# Shaping a nanobody against a DUF6934 protein

Target, a DUF6934 family protein from Spirosomataceae: MTEPFYEFTILDKAHRFDFVSIGERIIKKTIIFHQTHHSGIYSLTLADITENQELDVYNVSDNGDMRTILSTVLRTISVFLERYPKAKVVFSGSTPSRTRLYQIAINHELSNFQSRFLIEGYTQKNGFEPFTKNKSYDGFAISVKKP

Starting binder, a nanobody: QVQLVESGGGLVQAGGSLRLSCAVSGRTYGLDTLGWFRQAPGKEREFVATIVLGSGRTLYADSVKGRFTISRDTAKNMVFLQMNSLKIEDTALYYCAVTDLGLGVPGTKESEFAYWGQGTQVTVSS

This is the structural model for those sequences.
Amino acid sequence: MTEPFYEFTILDKAHRFDFVSIGERIIKKTIIFHQTHHSGIYSLTLADITENQELDVYNVSDNGDMRTILSTVLRTISVFLERYPKAKVVFSGSTPSRTRLYQIAINHELSNFQSRFLIEGYTQKNGFEPFTKNKSYDGFAISVKKP
Amino acid sequence: QVQLVESGGGLVQAGGSLRLSCAVSGRTYGLDTLGWFRQAPGKEREFVATIVLGSGRTLYADSVKGRFTISRDTAKNMVFLQMNSLKIEDTALYYCAVTDLGLGVPGTKESEFAYWGQGTQVTVSS
Repeated sequence: MTEPFYEFTILDKAHRFDFVSIGERIIKKTIIFHQTHHSGIYSLTLADITENQELDVYNVSDNGDMRTILSTVLRTISVFLERYPKAKVVFSGSTPSRTRLYQIAINHELSNFQSRFLIEGYTQKNGFEPFTKNKSYDGFAISVKKP
Repeated sequence: QVQLVESGGGLVQAGGSLRLSCAVSGRTYGLDTLGWFRQAPGKEREFVATIVLGSGRTLYADSVKGRFTISRDTAKNMVFLQMNSLKIEDTALYYCAVTDLGLGVPGTKESEFAYWGQGTQVTVSS
């Protein structure tokens, strides 16, 4: 019924969400929303917070809990878009398998998400299109659905 | 804001080698893709090679496979193009470019790249 996700601390006017990954190890992680060169379009980065309080934005550790982490990311997108309803969030996994896990997580949340959000899938061939359950995607976009 | 500066171009004889460098200043992320494109006189700009900065996944144009190698050094904020077995038809202005949408795939479409360098000339003589 309820998807597993980590509790998070909302920072930087909802542009940063810190949480603790509890798996094989205990790893501090963050989700950062950063604006692209297109006005109103944000990209999302999942990063480890190092011992020196620095961010590793190029590599994200695997702690055996990736499904929980990706569900956490989807929850932070919901919180971000409630605060910034004109924004669009673009995201993907760091690997094809993590991108596939995102698609599974989106499918699982679909009935709740589609009432409030427009979901798009990205392919290298066709670009962004409306999300379809039975199609494989390389990335995703989520925005607030117009009334 | 991201700025890109290419270097390492020049004149080289056919069969020779060159190494291009792209220095990146400003903030990039692991899901960003950096690539090399080239434009020969009188032709459209074309994809050469791309790399995803975090994963290191690469893609090459068919015309350069086996001869060119793209690599990155994220600690130095640099990307490289090693060009071996150069041909006269490799003569072009070479650009580096980077995406900012965070899609994590080695893109090939010029329109997906947000920031561009000014280019470095490669001339291959017989």

The site spans target strands carrying His34, Ser43, Thr45, Val90 and Tyr122, and loops carrying His37, Tyr58, Ser92 and Gln124. The binder's CDR3 loop supplies most of the starting contacts, while CDR1 meets target His34 and Thr45, and CDR2 meets target Tyr58.

All complexes here are modeled, so structures and binding outcomes are predictions, not measurements. Numbering is sequential along each chain, and residues are the binder's unless marked as the target's. Each variant is built on and compared with the baseline, the best design so far.

## CDR3 and its neighboring loops

Problem: In CDR3, Val105 rests against target Gln124 and Asp138, and Gly107 has no lasting contact. What does Val105Leu/Gly107Phe do?

Solution: It scores above the starting design and becomes the baseline. Leu105 additionally reaches target Tyr122, which Phe107 grazes. Covering that aromatic ring with nonpolar side chains may help, though neither swap is tested alone.

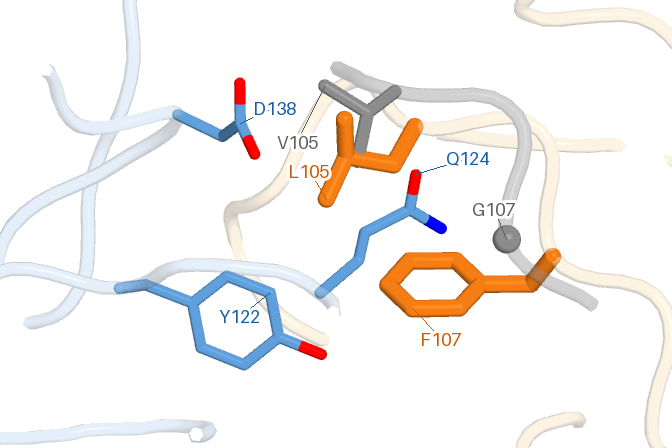
Val105Leu/Gly107Phe by target Tyr122, Gln124 and Asp138, with old side chains gray, new ones orange and target residues blue. Only one of the repeated predictions is pictured each time, with dashes for its possible hydrogen bonds; the discussion ignores those that don't recur across predictions.

Problem: The backbone of Gly30 in CDR1 hydrogen-bonds to target Thr45, and Gly54 in CDR2 skims target Tyr58 and Ser94. How does Gly30Ala/Gly54Asp fare?

Solution: It scores far below the baseline and is dropped. The complex has no reliable modeled arrangement, so contacts cannot explain the result.

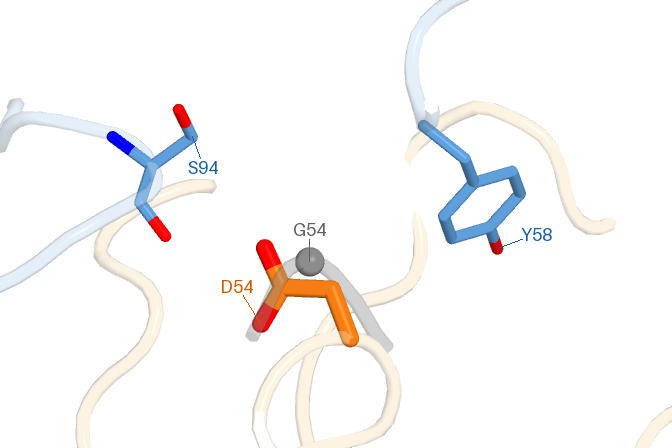
Gly54Asp with target Tyr58 and Ser94.

Problem: Ser55 brushes target Ser94, while Gly102 and Gly104 both bond to target Ser92 through their backbones. What follows from Ser55Gly/Gly102Phe/Gly104Arg?

Solution: The predicted effect is strongly negative, and the baseline stays. Gly55 loses contact, Phe102 meets target Thr45, and Arg104 reaches target Val57 and Ser94. Some of the hydrogen bonding to target Ser92 disappears, suggesting that bulk keeps this loop from lying close.

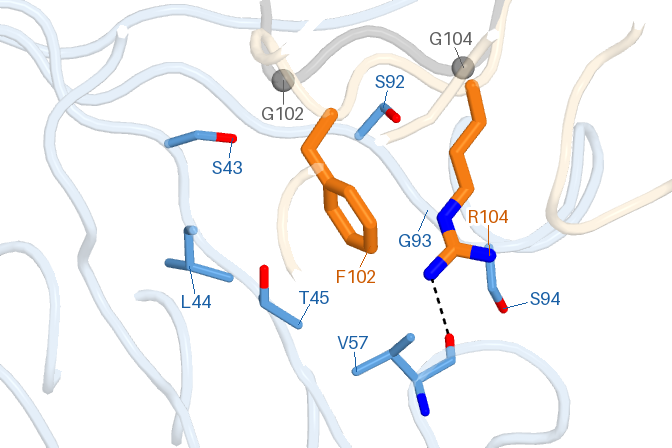
Gly102Phe/Gly104Arg among target Ser43, Thr45, Val57, Ser92 and Ser94.

Problem: Leu53 leans on target Tyr58, Gly54 grazes it, and Leu103 sits against target Val90, Tyr122 and Gly139. How does Leu53Phe/Gly54Asn/Leu103Tyr compare?

Solution: It is inferior by the score and is set aside. Asn54 contacts target Tyr58 as Phe53 withdraws. Tyr103 adds target Phe91, Ser92 and Phe128 and bonds to the target Phe140 backbone, but Gly104 loses its bond to target Ser92. The larger ring may fill the hydrophobic patch at the backbone's expense.

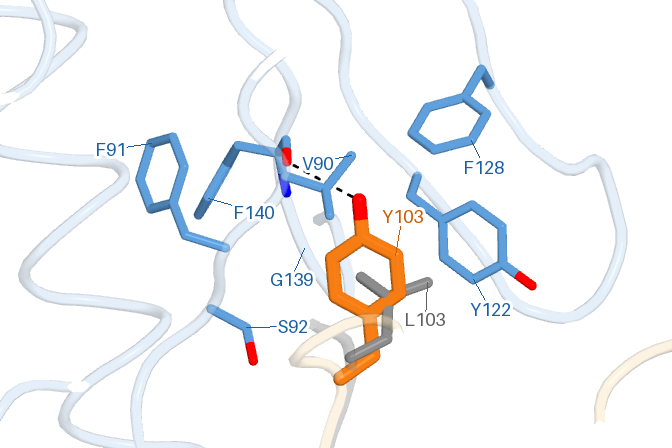
Leu103Tyr amid target Val90, Phe91, Tyr122, Phe128 and Phe140.

## The central strands

Problem: Asp32 in CDR1 and Phe113 in CDR3 make no persistent contact, while Leu105 touches target Tyr122, Gln124 and Asp138. What comes of Asp32Tyr/Leu105Val/Phe113Tyr?

Solution: The variant is predicted to strengthen binding and becomes the baseline. Tyr32 lies against target His34 and Ser43, hydrogen-bonding to His34 and the target Leu44 backbone. Val105 gives up target Asp138, and Tyr113 stays unengaged. Tyrosine's reach and hydroxyl plausibly suit this polar strand surface, although the swaps are not separated.

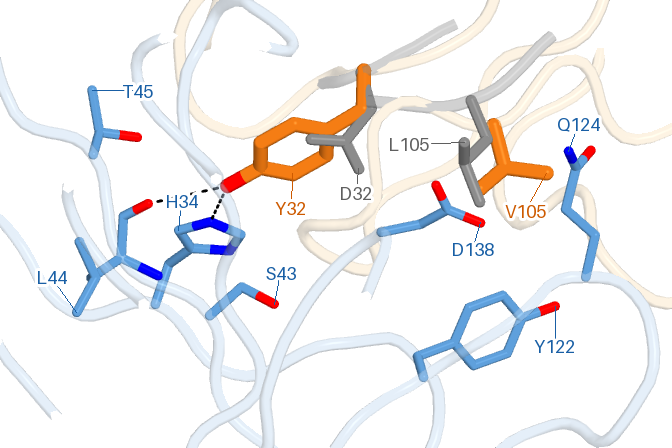
Asp32Tyr/Leu105Val with target His34, Ser43, Leu44, Tyr122 and Gln124.

Problem: Ser55 skims target Ser94 and Pro96, Val105 covers target Tyr122 and Gln124, and Ala114 meets target His37. Where does Ser55Met/Val105Gly/Ala114Val land?

Solution: It lands far below the baseline by score and is discarded. Met55 settles on target Pro96 and Val114 keeps target His37, but Gly105 touches nothing consistently and Phe107 leaves target Tyr122. Uncovering that ring is a likely cost.

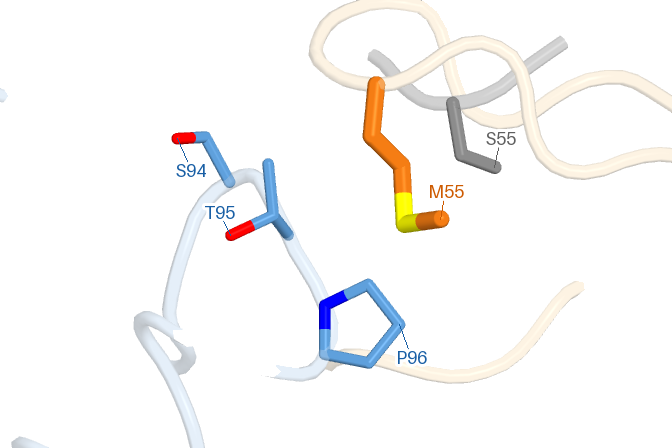
Ser55Met beside target Ser94, Thr95 and Pro96.

Problem: Gly102 makes backbone hydrogen bonds to target Ser43 and Ser92, and Phe107 rests on target Tyr122. What is the effect of Gly102Lys/Phe107Tyr?

Solution: Binding is predicted to weaken, so the baseline holds. Lys102 bonds to target Ser92 and Gly93, but glycine's backbone bonds vanish. Both Tyr107 and Val105 lose target Tyr122, hinting that the loop has been displaced.

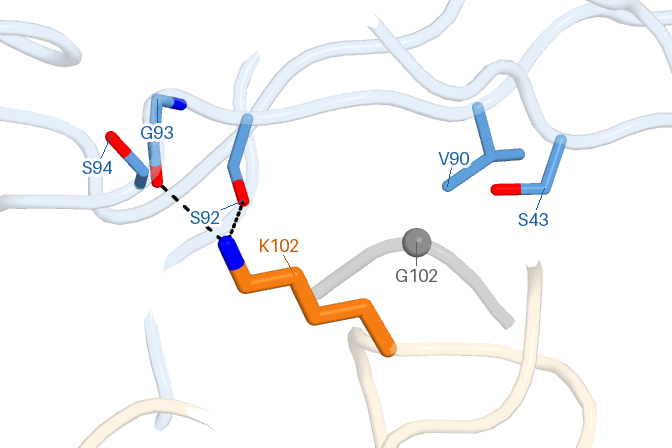
Gly102Lys near target Ser43, Ser92 and Gly93.

Problem: Thr99 has no regular partner, Gly102 links target Ser43 and Ser92, and Val105 contacts target Tyr122 and Gln124. How does Thr99Ser/Gly102Pro/Val105Leu do?

Solution: It is far inferior by the score and is not kept. Ser99 stays unengaged and Leu105 regains target Asp138. Pro102 presses on target Ser43, Val90 and Phe91 but keeps only part of the bonding to target Ser92. Proline lacks a backbone NH, which may matter where glycine pairs with the target's main chain.

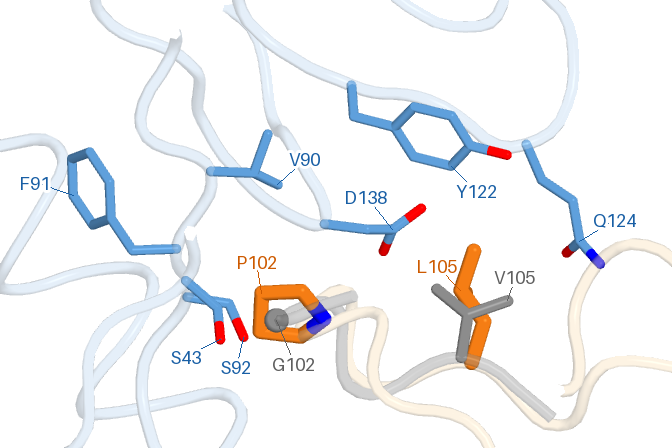
Gly102Pro/Val105Leu with target Ser43, Val90, Ser92, Tyr122 and Asp138.

## Around target Tyr58 and His34

Problem: Arg27 in CDR1 grazes target His34, and Leu53 lies against target Tyr58. What happens with Arg27Lys/Leu53Ala?

Solution: The predicted effect is sharply negative, leaving the baseline in place. Neither new residue holds a contact, and Tyr32 loses target His34. Alanine is probably too short to reach target Tyr58, and CDR1 appears to loosen too.

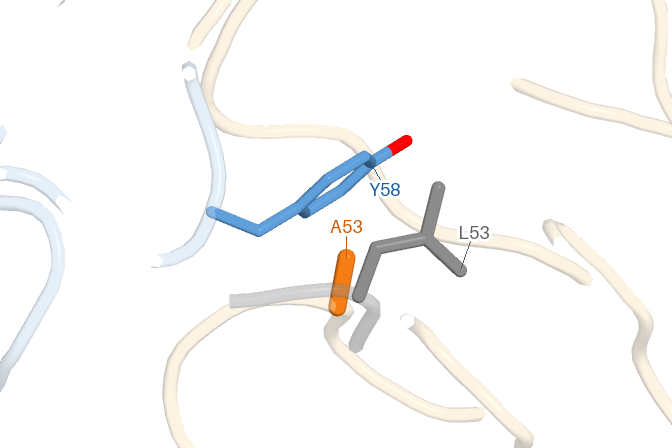
Leu53Ala opposite target Tyr58.

Problem: Leu53 meets target Tyr58, Gly102 bonds to target Ser43 and Ser92, and Leu103 nestles among target Val90, Tyr122, Phe128 and Gly139. What does Leu53Tyr/Gly102Leu/Leu103Phe bring?

Solution: This variant scores far below the baseline and is dropped. Tyr53 and Phe103 keep the old partners, with Phe103 adding target Phe91. Leu102 spreads over target His34, Ser43, Leu44 and Thr45, while Tyr32 loses target His34. The leucine may compete for the surface Tyr32 uses.

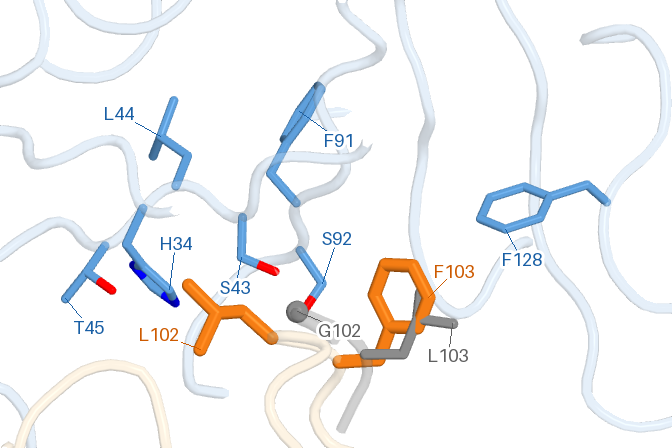
Gly102Leu/Leu103Phe with target His34, Ser43, Thr45, Phe91 and Phe128.

Problem: Arg27 brushes target His34 and Leu31 target Tyr58, while Asp100 touches target Thr36 and bonds to target His37's side chain and backbone. How does Arg27Gly/Leu31Met/Asp100Asn fare?

Solution: It is predicted to weaken binding greatly, and the baseline stands. Gly27 and Met31 make no lasting contact, and Tyr32 again leaves target His34. Asn100 keeps a bond to target His37, but not to its backbone, perhaps because an amide accepts hydrogen bonds less well than a carboxylate.

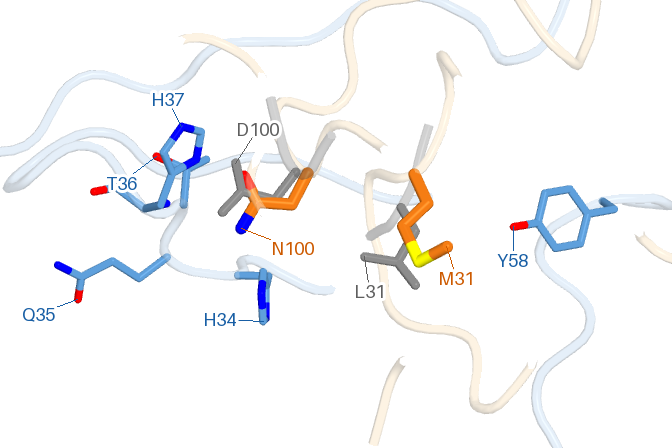
Leu31Met/Asp100Asn with target Thr36, His37 and Tyr58.

Problem: Gly30 bonds through its backbone to target Thr45, Leu31 skims target Tyr58, and Thr99 is unengaged. What results from Gly30Leu/Leu31Tyr/Thr99Ser?

Solution: It is superior by the score and becomes the baseline. Leu30 rests on target His34, while Tyr31 only grazes target Tyr58 and Ser99 remains free. Thr28 now reaches target Val57, and Tyr29 gains backbone bonds to target His34 and Thr45. CDR1 seems to reseat against the strands, though no single swap can be credited.

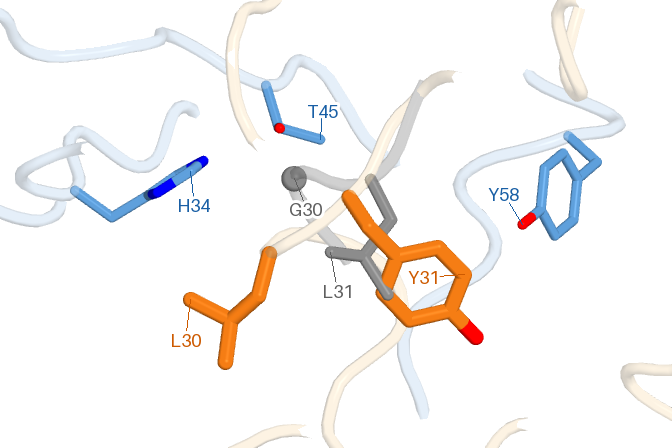
Gly30Leu/Leu31Tyr with target His34, Thr45 and Tyr58.

## Across the CDR1 and CDR3 face

Problem: Leu30 covers target His34, Gly102 bridges target Ser43 and Ser92, and Thr108 brushes target Gln124. How does Leu30Gln/Gly102Leu/Thr108Glu compare?

Solution: It scores far below the baseline, which is retained. Gln30 and Glu108 find no stable partner, and Leu102 holds target Ser43 but loses target Ser92. Tyr29's bond to target His34 also goes. Lost nonpolar cover and a crowded position 102 could both contribute.

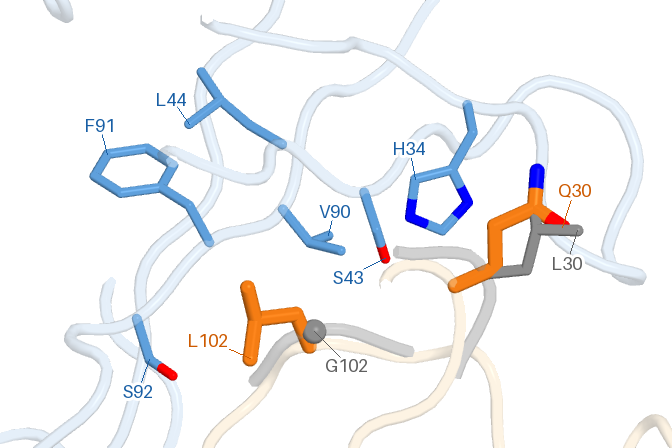
Leu30Gln/Gly102Leu near target His34, Ser43 and Ser92.

Problem: Gly54 skims target Tyr58 and Ser94, Leu101 lines target Thr36, His37 and His38, and Val105 meets target Tyr122, Gln124 and Asp138. What does Gly54Met/Leu101Tyr/Val105Ile do?

Solution: Its predicted effect is heavily negative, so it is discarded. Met54 engages target Tyr58 and Ser94 more fully, but Tyr101 loses target His38 and Ile105 loses target Gln124. Arg57's salt bridge to target Asp138 and Pro106's bond to target Gln124 also break, suggesting that the added bulk unseats this edge.

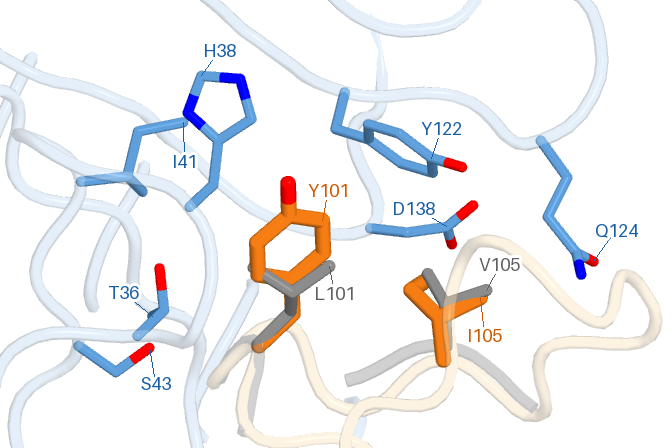
Leu101Tyr/Val105Ile with target Thr36, His38, Tyr122, Gln124 and Asp138.

Problem: Tyr32 hydrogen-bonds to target His34 and Thr45, Gly104 to target Ser92, and Pro106 to target Gln124. What follows from Tyr32Phe/Gly104Leu/Pro106Arg?

Solution: The variant is far inferior by the score, and the baseline remains. Phe32 still lies against target His34 and Ser43 but has no hydroxyl to bond with. Leu104 trades target Ser92 for the patch around target Val90, and Arg106 only grazes target Gln124. The new nonpolar contact apparently cannot repay the lost hydrogen bonds.

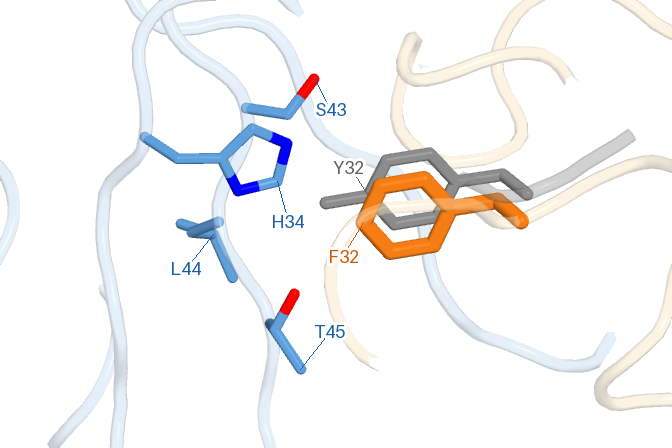
Tyr32Phe beside target His34, Ser43, Leu44 and Thr45.

Problem: Tyr29 lies on target Ile32, Thr45 and Leu55, Leu103 occupies the target Val90 patch, and Pro106 holds target Gln124. How does Tyr29Phe/Leu103Phe/Pro106Leu do?

Solution: Binding is predicted to weaken greatly, and the swaps are not kept. The binder shifts: Phe29 disengages, Phe103 leaves the patch and makes a backbone bond to target Ser92, and Leu106 just brushes target Gln124. With both loops moving, the responsible swap is unclear.

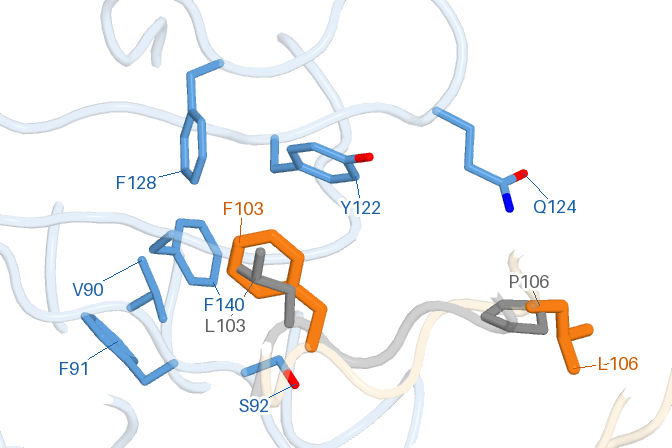
Leu103Phe/Pro106Leu with target Val90, Ser92, Tyr122, Gln124 and Phe128.

## The whole interface

The best design carries Gly30Leu/Leu31Tyr/Asp32Tyr/Thr99Ser/Gly107Phe/Phe113Tyr, with position 105 back at valine. It scores far above the start, and its interface is modeled with confidence.

Final binder: QVQLVESGGGLVQAGGSLRLSCAVSGRTYLYYTLGWFRQAPGKEREFVATIVLGSGRTLYADSVKGRFTISRDTAKNMVFLQMNSLKIEDTALYYCAVSDLGLGVPFTKESEYAYWGQGTQVTVSS

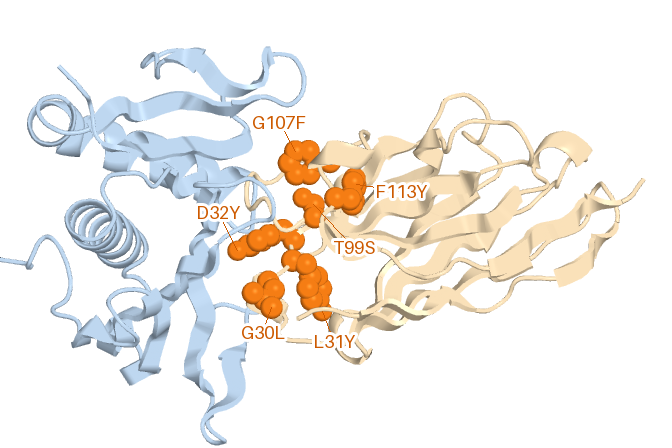
The final complex, with the target pale blue, the binder pale orange and side chains that differ from the start as orange spheres.

Because swaps come in groups, preferences at single positions are inferences. In CDR1, the predictions favor Tyr29 along the target strands, nonpolar Leu30 on target His34, and a hydroxyl-bearing ring at 32 to bond with target His34 and Thr45. In CDR2, they favor Leu53 against target Tyr58, glycine at 54, and positively charged Arg57 opposite target Asp138.

In CDR3, they favor acidic Asp100 and aliphatic Leu101 at the target His37 loop, with glycines at 102 and 104 so that the backbone can reach target Ser92. Leu103 suits the hydrophobic patch of target Val90, Tyr122 and Phe128. Valine or leucine at 105 and Phe107 cover target Tyr122, while Pro106 holds target Gln124.

The predictions argue against side chains at 54, 102 or 104, aromatic rings at 53 or 103, and added contacts that cost existing backbone hydrogen bonds.